The target is a histidine-containing phosphotransfer protein from Citrus.

Target sequence: MVGTSLQQELNNFVRSLREQGILDHNFDTLSRIQNDQSPLFVTEVINLFTRDAENAITQARDSLQEPSVDYDKLIAAVHQLRGASSSIGGCRVALACRELRSAIDDKDKERCNEILQRIVEEYQTLHVNLAHILNLGRQILALQRGQHQA

Starting binder sequence: MRENEERRSRKREKKFHDFLEILRIYYETLRFIRRRRNNDKDIKELVKAFIKILEDAISIVKKDDDDDDDDDDDDDDDDIVSFLAFFSRVIRRV

A model of the two together, with the target as the first chain:
């Protein structure tokens, strides 16, 4: 059993993110699935989310900067970002992706740019908090490995 | 109306939970195999087989919903496909 203090700190931090609406129940489900035989599962999911989200944001930004907006490329980026965000429980980012899809359907370039800026901001908030979750997880795992080696 | 939303929410949560359980088991299996065999070709074939199993399972779930053809929850189907697309990349990185 890893030290109760660190595990309780992680639990409290996640609960706070749930109460703020930064994470939804999908993150809780993801965390519950992880067990002793897959101790890096959540870490790997979060790391992939970060890569997928940043790639999608870059693609969306590039699509909107073309002289004639490439809406097909933008739709693909928004779909990827929404899926990755929903999968990790990043509900604010996922909601903003739905709003961006609506602006894409209207072909409202100015609104697309405004919503994409909001997506970037919500992603940065999510990213910072996920980084803290990963940091606590590393400390917990290090204690587990130290206890087993002793 | 609220009762229907709660039923749909529980159904989505159960589908997501069941999907993640299968994904975790497969992830553990691939890591076990990779430790014993350092053969990327075998791992890639297992990843392809797992992705096809998930795609077939999702297709079956969508066929069960076709009889109702009441799509006031289009987001549910998009969520499942999006979960598949995202988590298949988790598997490919093992």
């Amino acid at each position: 059993m890893v030290g109760t203090s660190l595990q309780q700190e992680l639990n409290n931090f996640v609960r706070s993110l749930r109460e703020q609406g930064i994470l939804d129940h999908n993150f809780d489900t993801l965390s519950r699935i992880q067990n002793d035989q897959s101790p890096l599962f959540v870490t790997e999911v979060i790391n992939l989310f970060t890569r997928d989200a940043e790639n999608a944001i870059t693609q969306a930004r590039d699509s909107l900067q073309e002289p004639s907006v490439d809406y097909d490329k933008l739709i693909a980026a928004v779909h990827q970002l929404r899926g990755a965000s929903s999968s990790i429980g990043g509900c604010r980012v996922a909601l903003a992706c739905r709003e961006l899809r609506s602006a894409i359907d209207d072909k409202d370039k100015e609104r697309c740019n405004e919503i994409l800026q909001r997506i970037v901001e919500e992603y940065q908030t999510l990213h910072v908090n996920l980084a803290h979750i990963l940091n606590l997880g590393r400390q917990i795992l290090a204690l587990q490995r130290g206890q087993h080696q002793a | 109306m609220r009762e229907n939303e709660e039923r749909r929410s529980r159904k989505r949560e159960k589908k997501f939970h069941d999907f993640l359980e299968i994904l975790r088991i497969y992830y553990e299996t691939l890591r076990f195999i990779r430790r014993r065999r350092n053969n990327d070709k075998d791992i890639k074939e297992l990843v392809k087989a797992f992705i096809k199993i998930l795609e077939d399972a999702i297709s079956i779930v969508k066929k069960d919903d076709d009889d109702d053809d009441d799509d006031d929850d289009d987001d549910d189907d998009d969520d499942i496909v999006s979960f598949l697309a995202f988590f298949s990349r988790v598997i490919r990185r093992v």

All structures and binding effects here are computed, not measured, and may be mistaken.

Q: With histidine in place of Phe16 (binder helix 1) and asparagine in place of Arg93 (helix 3), does the variant gain or lose affinity against the parent, the best design so far?

A: It loses predicted affinity. Phe16 lies against target Asn26 and Thr29, and Arg93 faces the like charge of target Arg51. The variant cannot be placed reliably, so the cause is unclear.

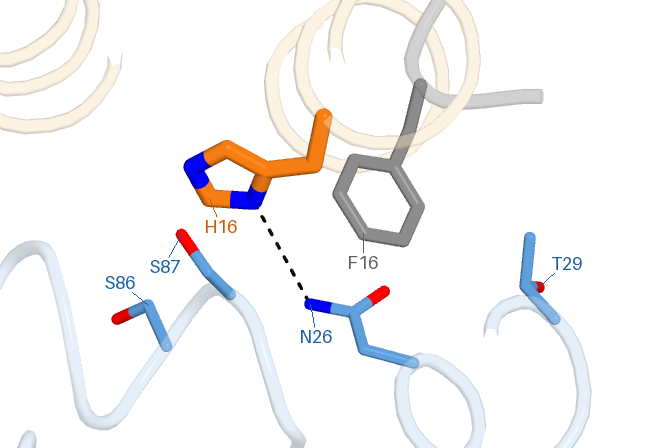
Histidine in place of Phe16 near target Asn26 and Thr29, with the old side chain gray, the new orange and target residues blue. The close-ups each come from a single predicted structure, whose polar contacts are dashed; the text goes by what most predictions agree on, which may be fewer bonds.

Q: Would isoleucine in place of Glu13 (helix 1) and serine in place of Arg93 make a stronger or weaker binder?

A: Neither; predicted binding is comparable, and the parent stays. Glu13 touches target His25. Serine removes a charge near target Arg51, but no benefit shows and the pose is uncertain.

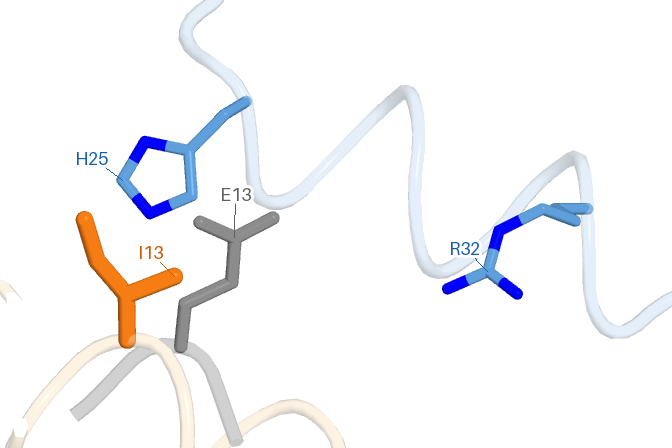
Isoleucine in place of Glu13, with target His25 and Arg32.

Q: Does a variant with glutamine in place of Leu20, glutamate in place of Tyr27 (both helix 1) and leucine in place of Arg89 (helix 3) outperform the parent?

A: No, it is predicted to underperform. Leu20 meets target Thr29, Leu30 and Ile33, Tyr27 hydrogen-bonds to target Glu44, and Arg89 forms a salt bridge with target Asp52. No dependable pose emerges, though glutamate could repel Glu44 and leucine cannot keep the bridge.

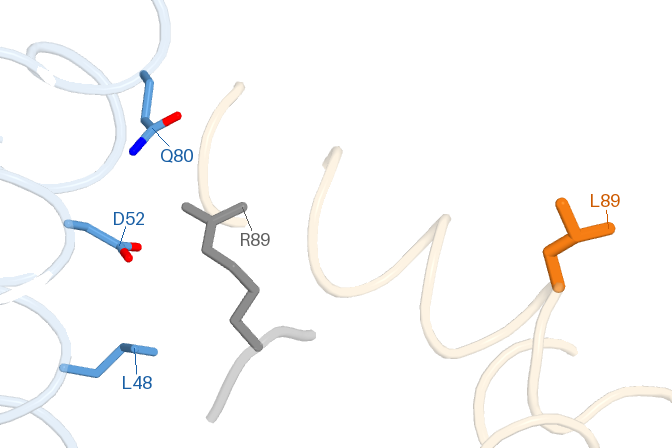
Leucine in place of Arg89, overlaid on the parent's pose, with target Leu48 and Asp52.

Q: Do lysine in place of Tyr27 and tryptophan in place of Phe86 (helix 3) raise or lower affinity?

A: Predicted affinity falls, with the placement unresolved. Tyr27 rests against target Phe41, while Phe86 sits among target Val45, Leu48, Phe49, Ala84 and Ser87. Both largely nonpolar sites may be sensitive to ring shape.

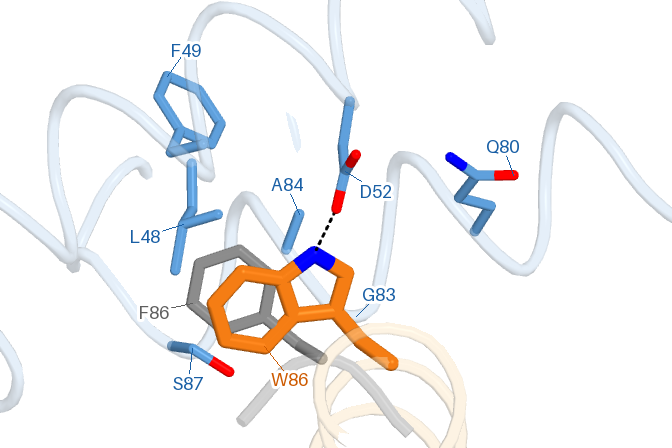
Tryptophan in place of Phe86, with target Leu48, Phe49 and Ala84.

Q: Is binding stronger or weaker with leucine in place of Ser82 and glutamate in place of Phe83, both in helix 3?

A: Stronger in the model, and this becomes the parent. Ser82 touches target Gly83, whereas leucine reaches target His79 and Arg82. Glu83 keeps the ring's contacts with target Ser86 and Ser87 and adds a hydrogen bond to Ser86, whose hydroxyl suits a polar partner. Either mutation could be responsible.

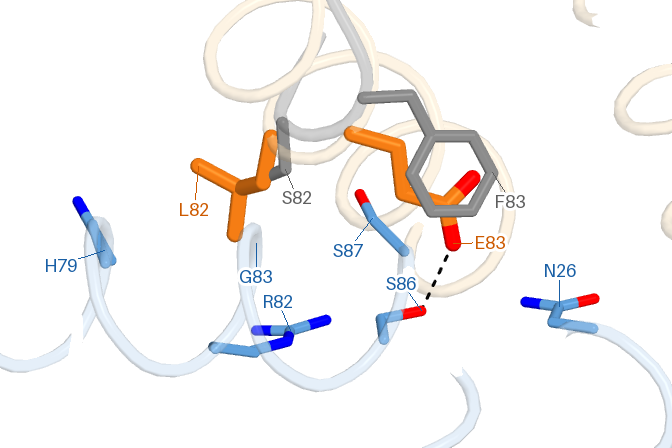
Leucine in place of Ser82 and glutamate in place of Phe83, with target His79, Arg82 and Ser86.

Q: Would serine in place of both Glu83 and Phe87 (helix 3) beat this parent?

A: No, predicted binding is far worse, with no trustworthy pose. Serine may be too short to keep Glu83's bond to target Ser86 or Phe87's contact with target Val45.

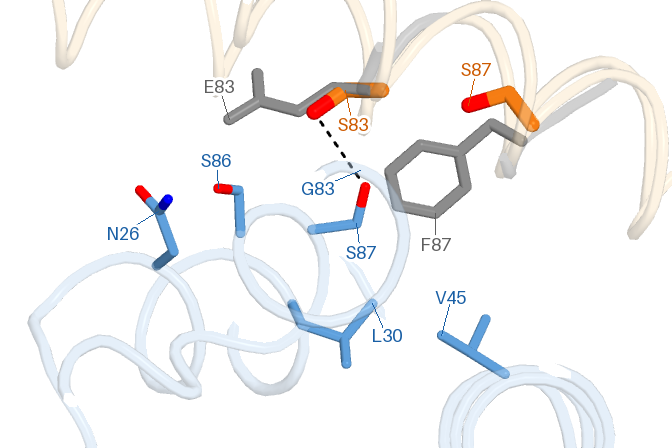
Serine in place of Glu83 and Phe87, with target Val45, Ser86 and Ser87.

Q: Is affinity gained or lost with aspartate in place of Phe16 and lysine in place of Arg93?

A: Lost, by prediction, and the docking is unsettled. Aspartate puts a charge where a ring meets target Asn26, Thr29 and Ser87, which may be costly. Lysine retains the positive charge that opposes target Arg51.

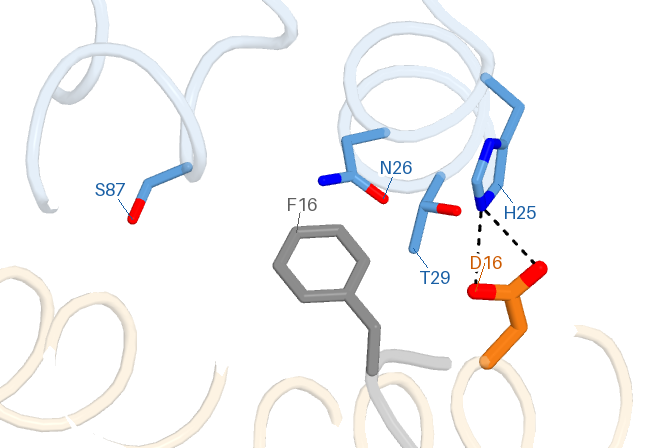
Aspartate in place of Phe16, with target Asn26, Thr29 and Ser87.

Q: Would isoleucine in place of Phe86 and lysine in place of Phe87 strengthen or weaken binding?

A: Modelled binding is much weaker, with no clear pose. Both rings touch target Val45, and replacing them with a smaller side chain and a charged one probably spoils that nonpolar fit.

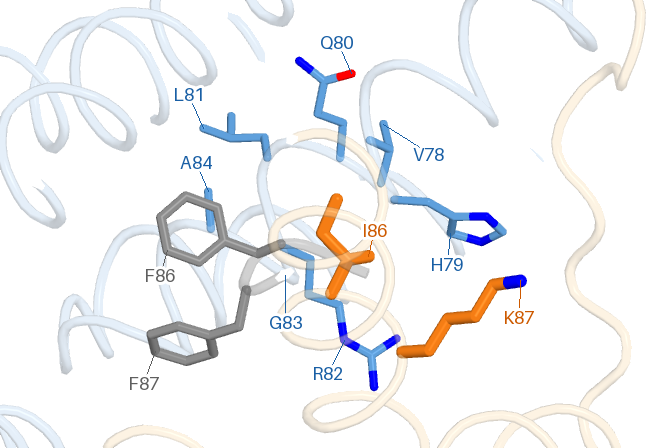
Isoleucine in place of Phe86 and lysine in place of Phe87, overlaid on the parent's pose, with target Gly83 and Ala84.

Q: Do methionine in place of Glu21 (helix 1), tyrosine in place of Asp79 (helix 3) and glutamine in place of Phe86 improve on the parent?

A: No, the prediction is far poorer, and the placement doubtful. Glu21 touches target Ile33. Likelier causes are losing Asp79's salt bridges to target Arg82 and Arg98, and putting an amide in Phe86's nonpolar site.

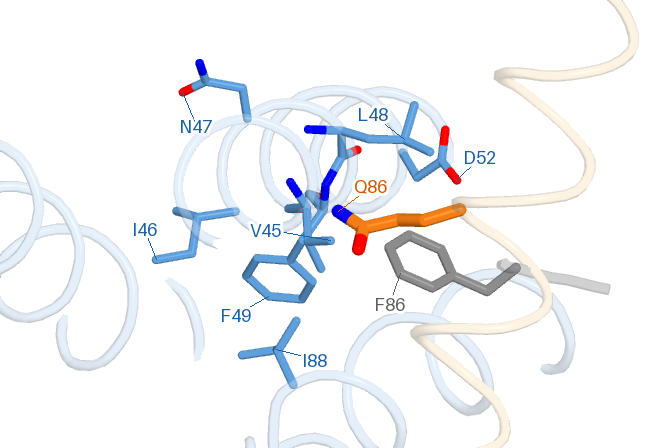
Glutamine in place of Phe86, overlaid on the parent's pose, with target Val45, Leu48 and Phe49.

Q: On the current parent, do histidine in place of Phe16 and asparagine in place of Arg93 gain or lose affinity?

A: They bring a large predicted gain and are carried forward. His16 keeps the ring's contacts and hydrogen-bonds to the backbone of target Ser87. Asn93 replaces charge repulsion with a hydrogen bond to target Arg51. The same pair lost before Leu82 and Glu83 arrived, so its effect depends on the background.

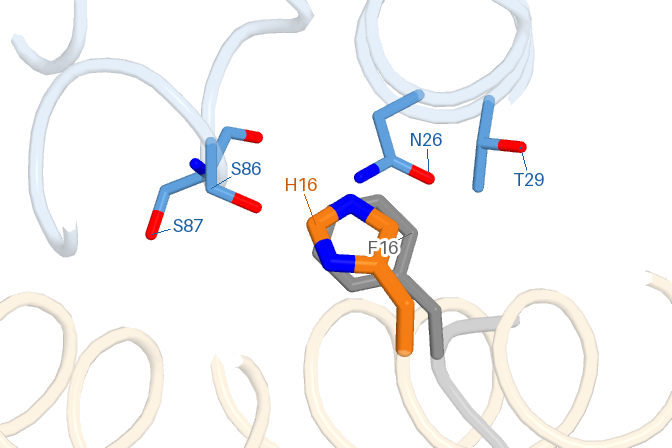
Histidine in place of Phe16, with target Asn26, Thr29 and Ser87.

Q: Is a variant with alanine in place of His16 and threonine in place of Glu21 stronger or weaker?

A: Much weaker, as computed. Alanine keeps none of His16's steady contacts, and threonine only grazes target Ile33. Other helix 1 contacts slip too, including Leu20's with target Leu30, suggesting a looser helix.

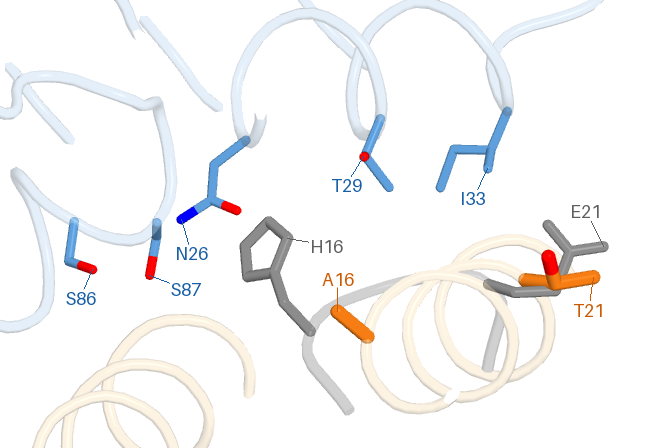
Alanine in place of His16 and threonine in place of Glu21, with target Asn26, Thr29 and Ile33.

Q: Would asparagine in place of Glu28 (helix 1) and threonine in place of Phe87 outperform the parent?

A: No, they are expected to do far worse, with no reliable pose. The shorter asparagine may miss Glu28's hydrogen bonds to target Asn35 and Ser38. Phe87 now hardly meets the target, so its contacts explain little.

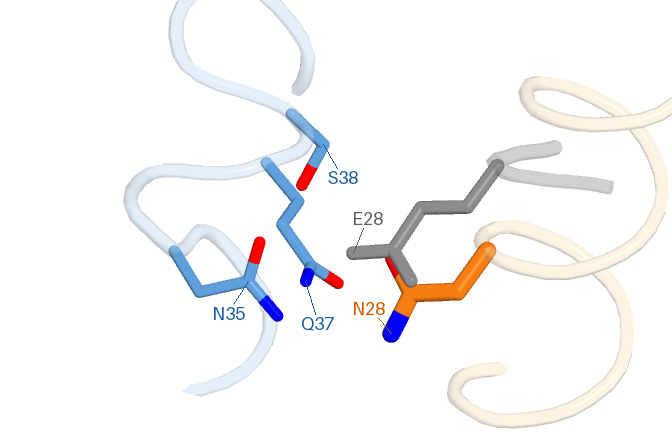
Asparagine in place of Glu28, with target Asn35 and Ser38.

Q: Does affinity rise or fall with alanine in place of Leu20, isoleucine in place of Glu21 and glutamine in place of Glu28?

A: Predicted affinity falls sharply. Leu20 touches target Thr29, Leu30, Ile33 and Phe41, but alanine only skims Thr29 and Ile33, and isoleucine loses steady contact with Ile33. Gln28 bonds to target Ser38 but not Asn35. Together these may leave helix 1 poorly seated.

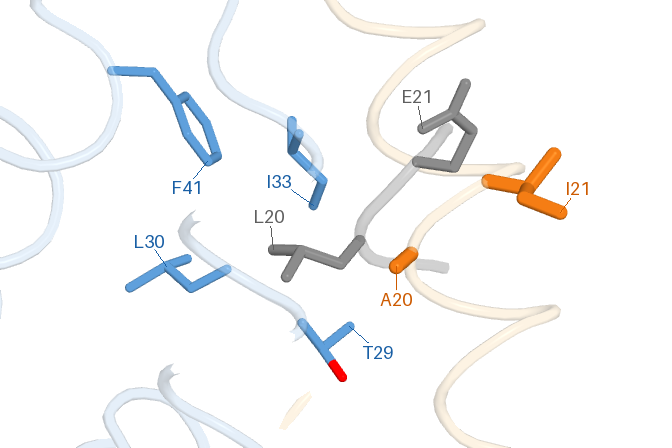
Alanine in place of Leu20 and isoleucine in place of Glu21, with target Leu30, Ile33 and Phe41.

Q: Would histidine in place of Leu20 and glutamine in place of Phe86 bind more strongly or more weakly?

A: Far more weakly in the model, which cannot settle on a pose. Both put polar groups against nonpolar surfaces, around target Leu30 and Phe49 respectively, probably an unfavorable exchange.

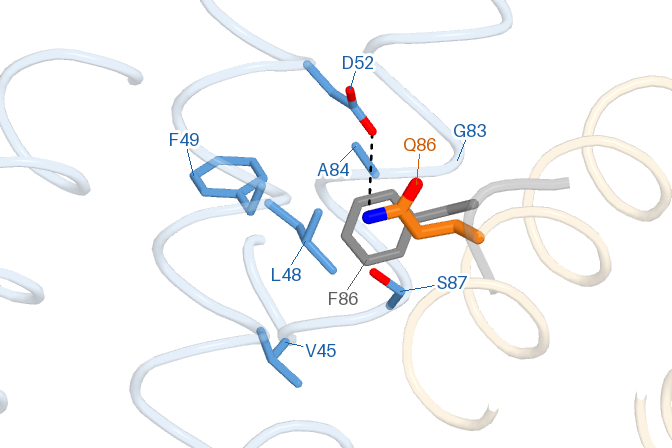
Glutamine in place of Phe86, with target Val45, Leu48 and Phe49.

Q: Do serine in place of Glu13 and tryptophan in place of Glu21 beat the parent?

A: No, predicted binding is worse. Serine trades simple contact with target His25 for a hydrogen bond, and tryptophan still touches target Ile33, so the contacts do not explain the loss.

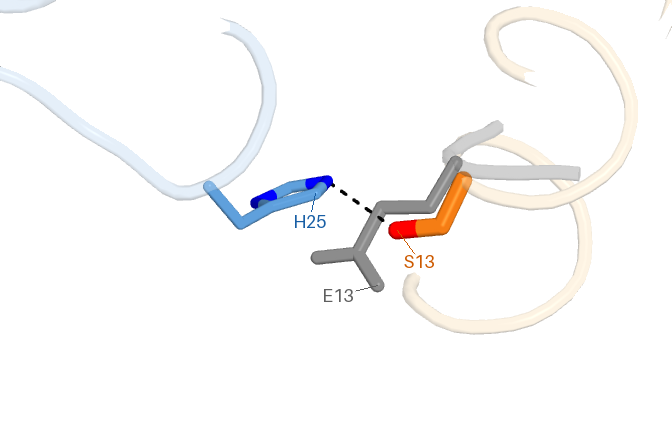
Serine in place of Glu13, with target His25.

Q: Do histidine in place of Arg24 (helix 1) and glutamate in place of Asp78 (helix 3) lose or gain affinity?

A: They gain predicted affinity, giving a new parent. His24 keeps contact with target Ile33 and Phe41 and swaps a hydrogen bond to Ile33's backbone for one to target Ser38, which binder Glu28 relinquishes. Asp78 scarcely reaches target Arg82, while the longer glutamate forms a salt bridge. Either change may help.

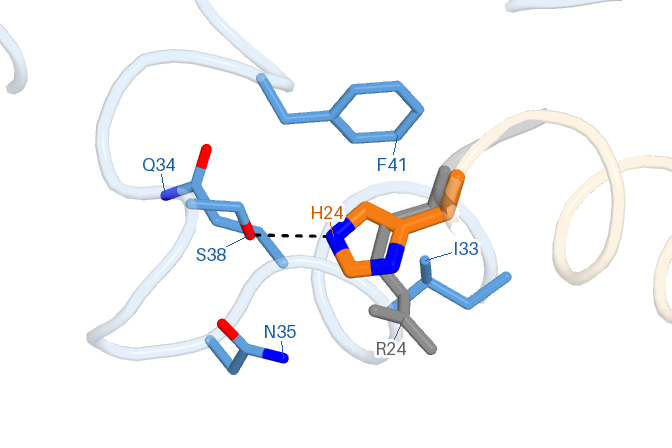
Histidine in place of Arg24, with target Ile33, Ser38 and Phe41.

Q: Is binding stronger or weaker with phenylalanine in place of His16, alanine in place of Leu20 and glutamine in place of Glu28?

A: Stronger, by prediction, and all three are kept. Phe16 adds contact with target Leu30, perhaps compensating as Ala20 draws back from it. Gln28 still touches target Ser38. Ala20 and Gln28 earlier lost alongside Ile21 on another parent, so their effect likely depends on their neighbors.

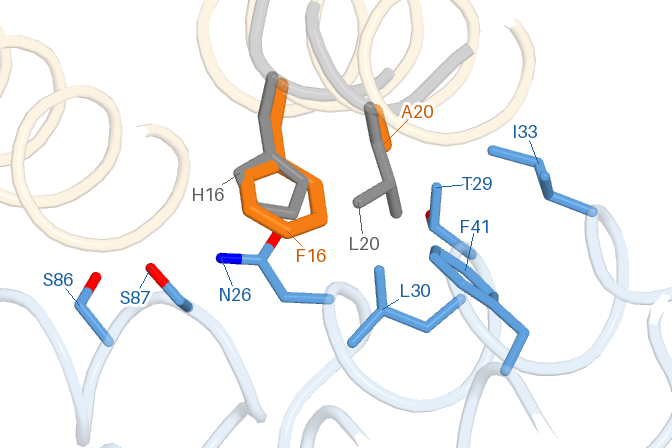
Phenylalanine in place of His16 and alanine in place of Leu20, with target Thr29, Leu30 and Ile33.

Q: Would lysine in place of both Tyr27 and Arg89, with asparagine in place of Leu82, outperform the parent?

A: No, it is predicted to fall far short, with an uncertain pose. Lysine could still pair with target Glu44 or Asp52, but may not reproduce Tyr27's fit against target Phe41 or Arg89's against target Leu48. Asparagine may cover target His79 less well than leucine.

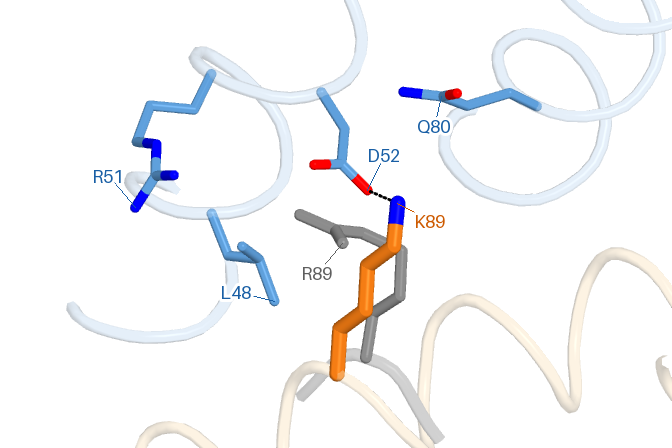
Lysine in place of Arg89, with target Leu48, Arg51 and Asp52.

The best design carries Ala20, His24, Gln28, Glu78, Leu82, Glu83 and Asn93, with Phe16 restored. It has a confidently modelled interface and is predicted to bind far better than the start.

Final sequence: MRENEERRSRKREKKFHDFAEILHIYYQTLRFIRRRRNNDKDIKELVKAFIKILEDAISIVKKDDDDDDDDDDDDDDEDIVLELAFFSRVIRNV

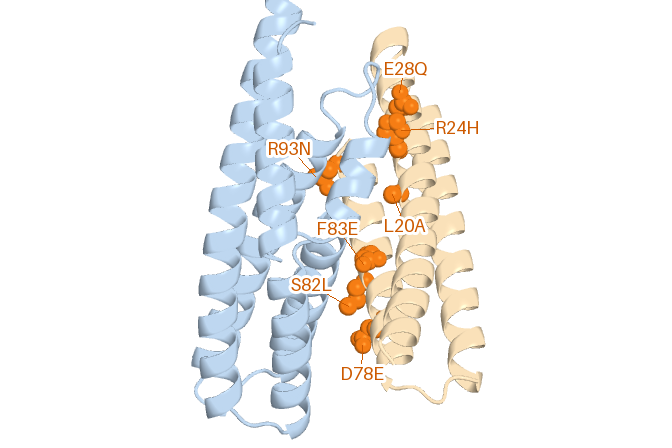
The final complex, with the target pale blue, the binder pale orange and side chains differing from the start as orange spheres.

Because mutations came in groups, advice on single positions is inference. On binder helix 1, the predictions favor a ring at 16 near target Asn26 and Thr29, Glu21 beside target Ile33, His24 bonding to target Ser38, and Tyr27 against target Phe41 and Glu44. Alanine at 20 is tolerated in a background that includes Phe16 and His24.

On helix 3, they favor Phe86 in the target's nonpolar patch around Val45, Leu48 and Phe49, with Phe87 retained beside it. Around that core, they favor acidic side chains at 75, 78 and 79 facing target Arg82 and Arg98, Leu82 against target His79, Glu83 bonding to target Ser86, Arg89 pairing with target Asp52, and neutral Asn93 beside target Arg51. Avoid small or charged residues at 16, polar ones at 20, and replacing Glu21, Tyr27, Phe86 or Phe87: every variant with such a change is predicted to bind worse.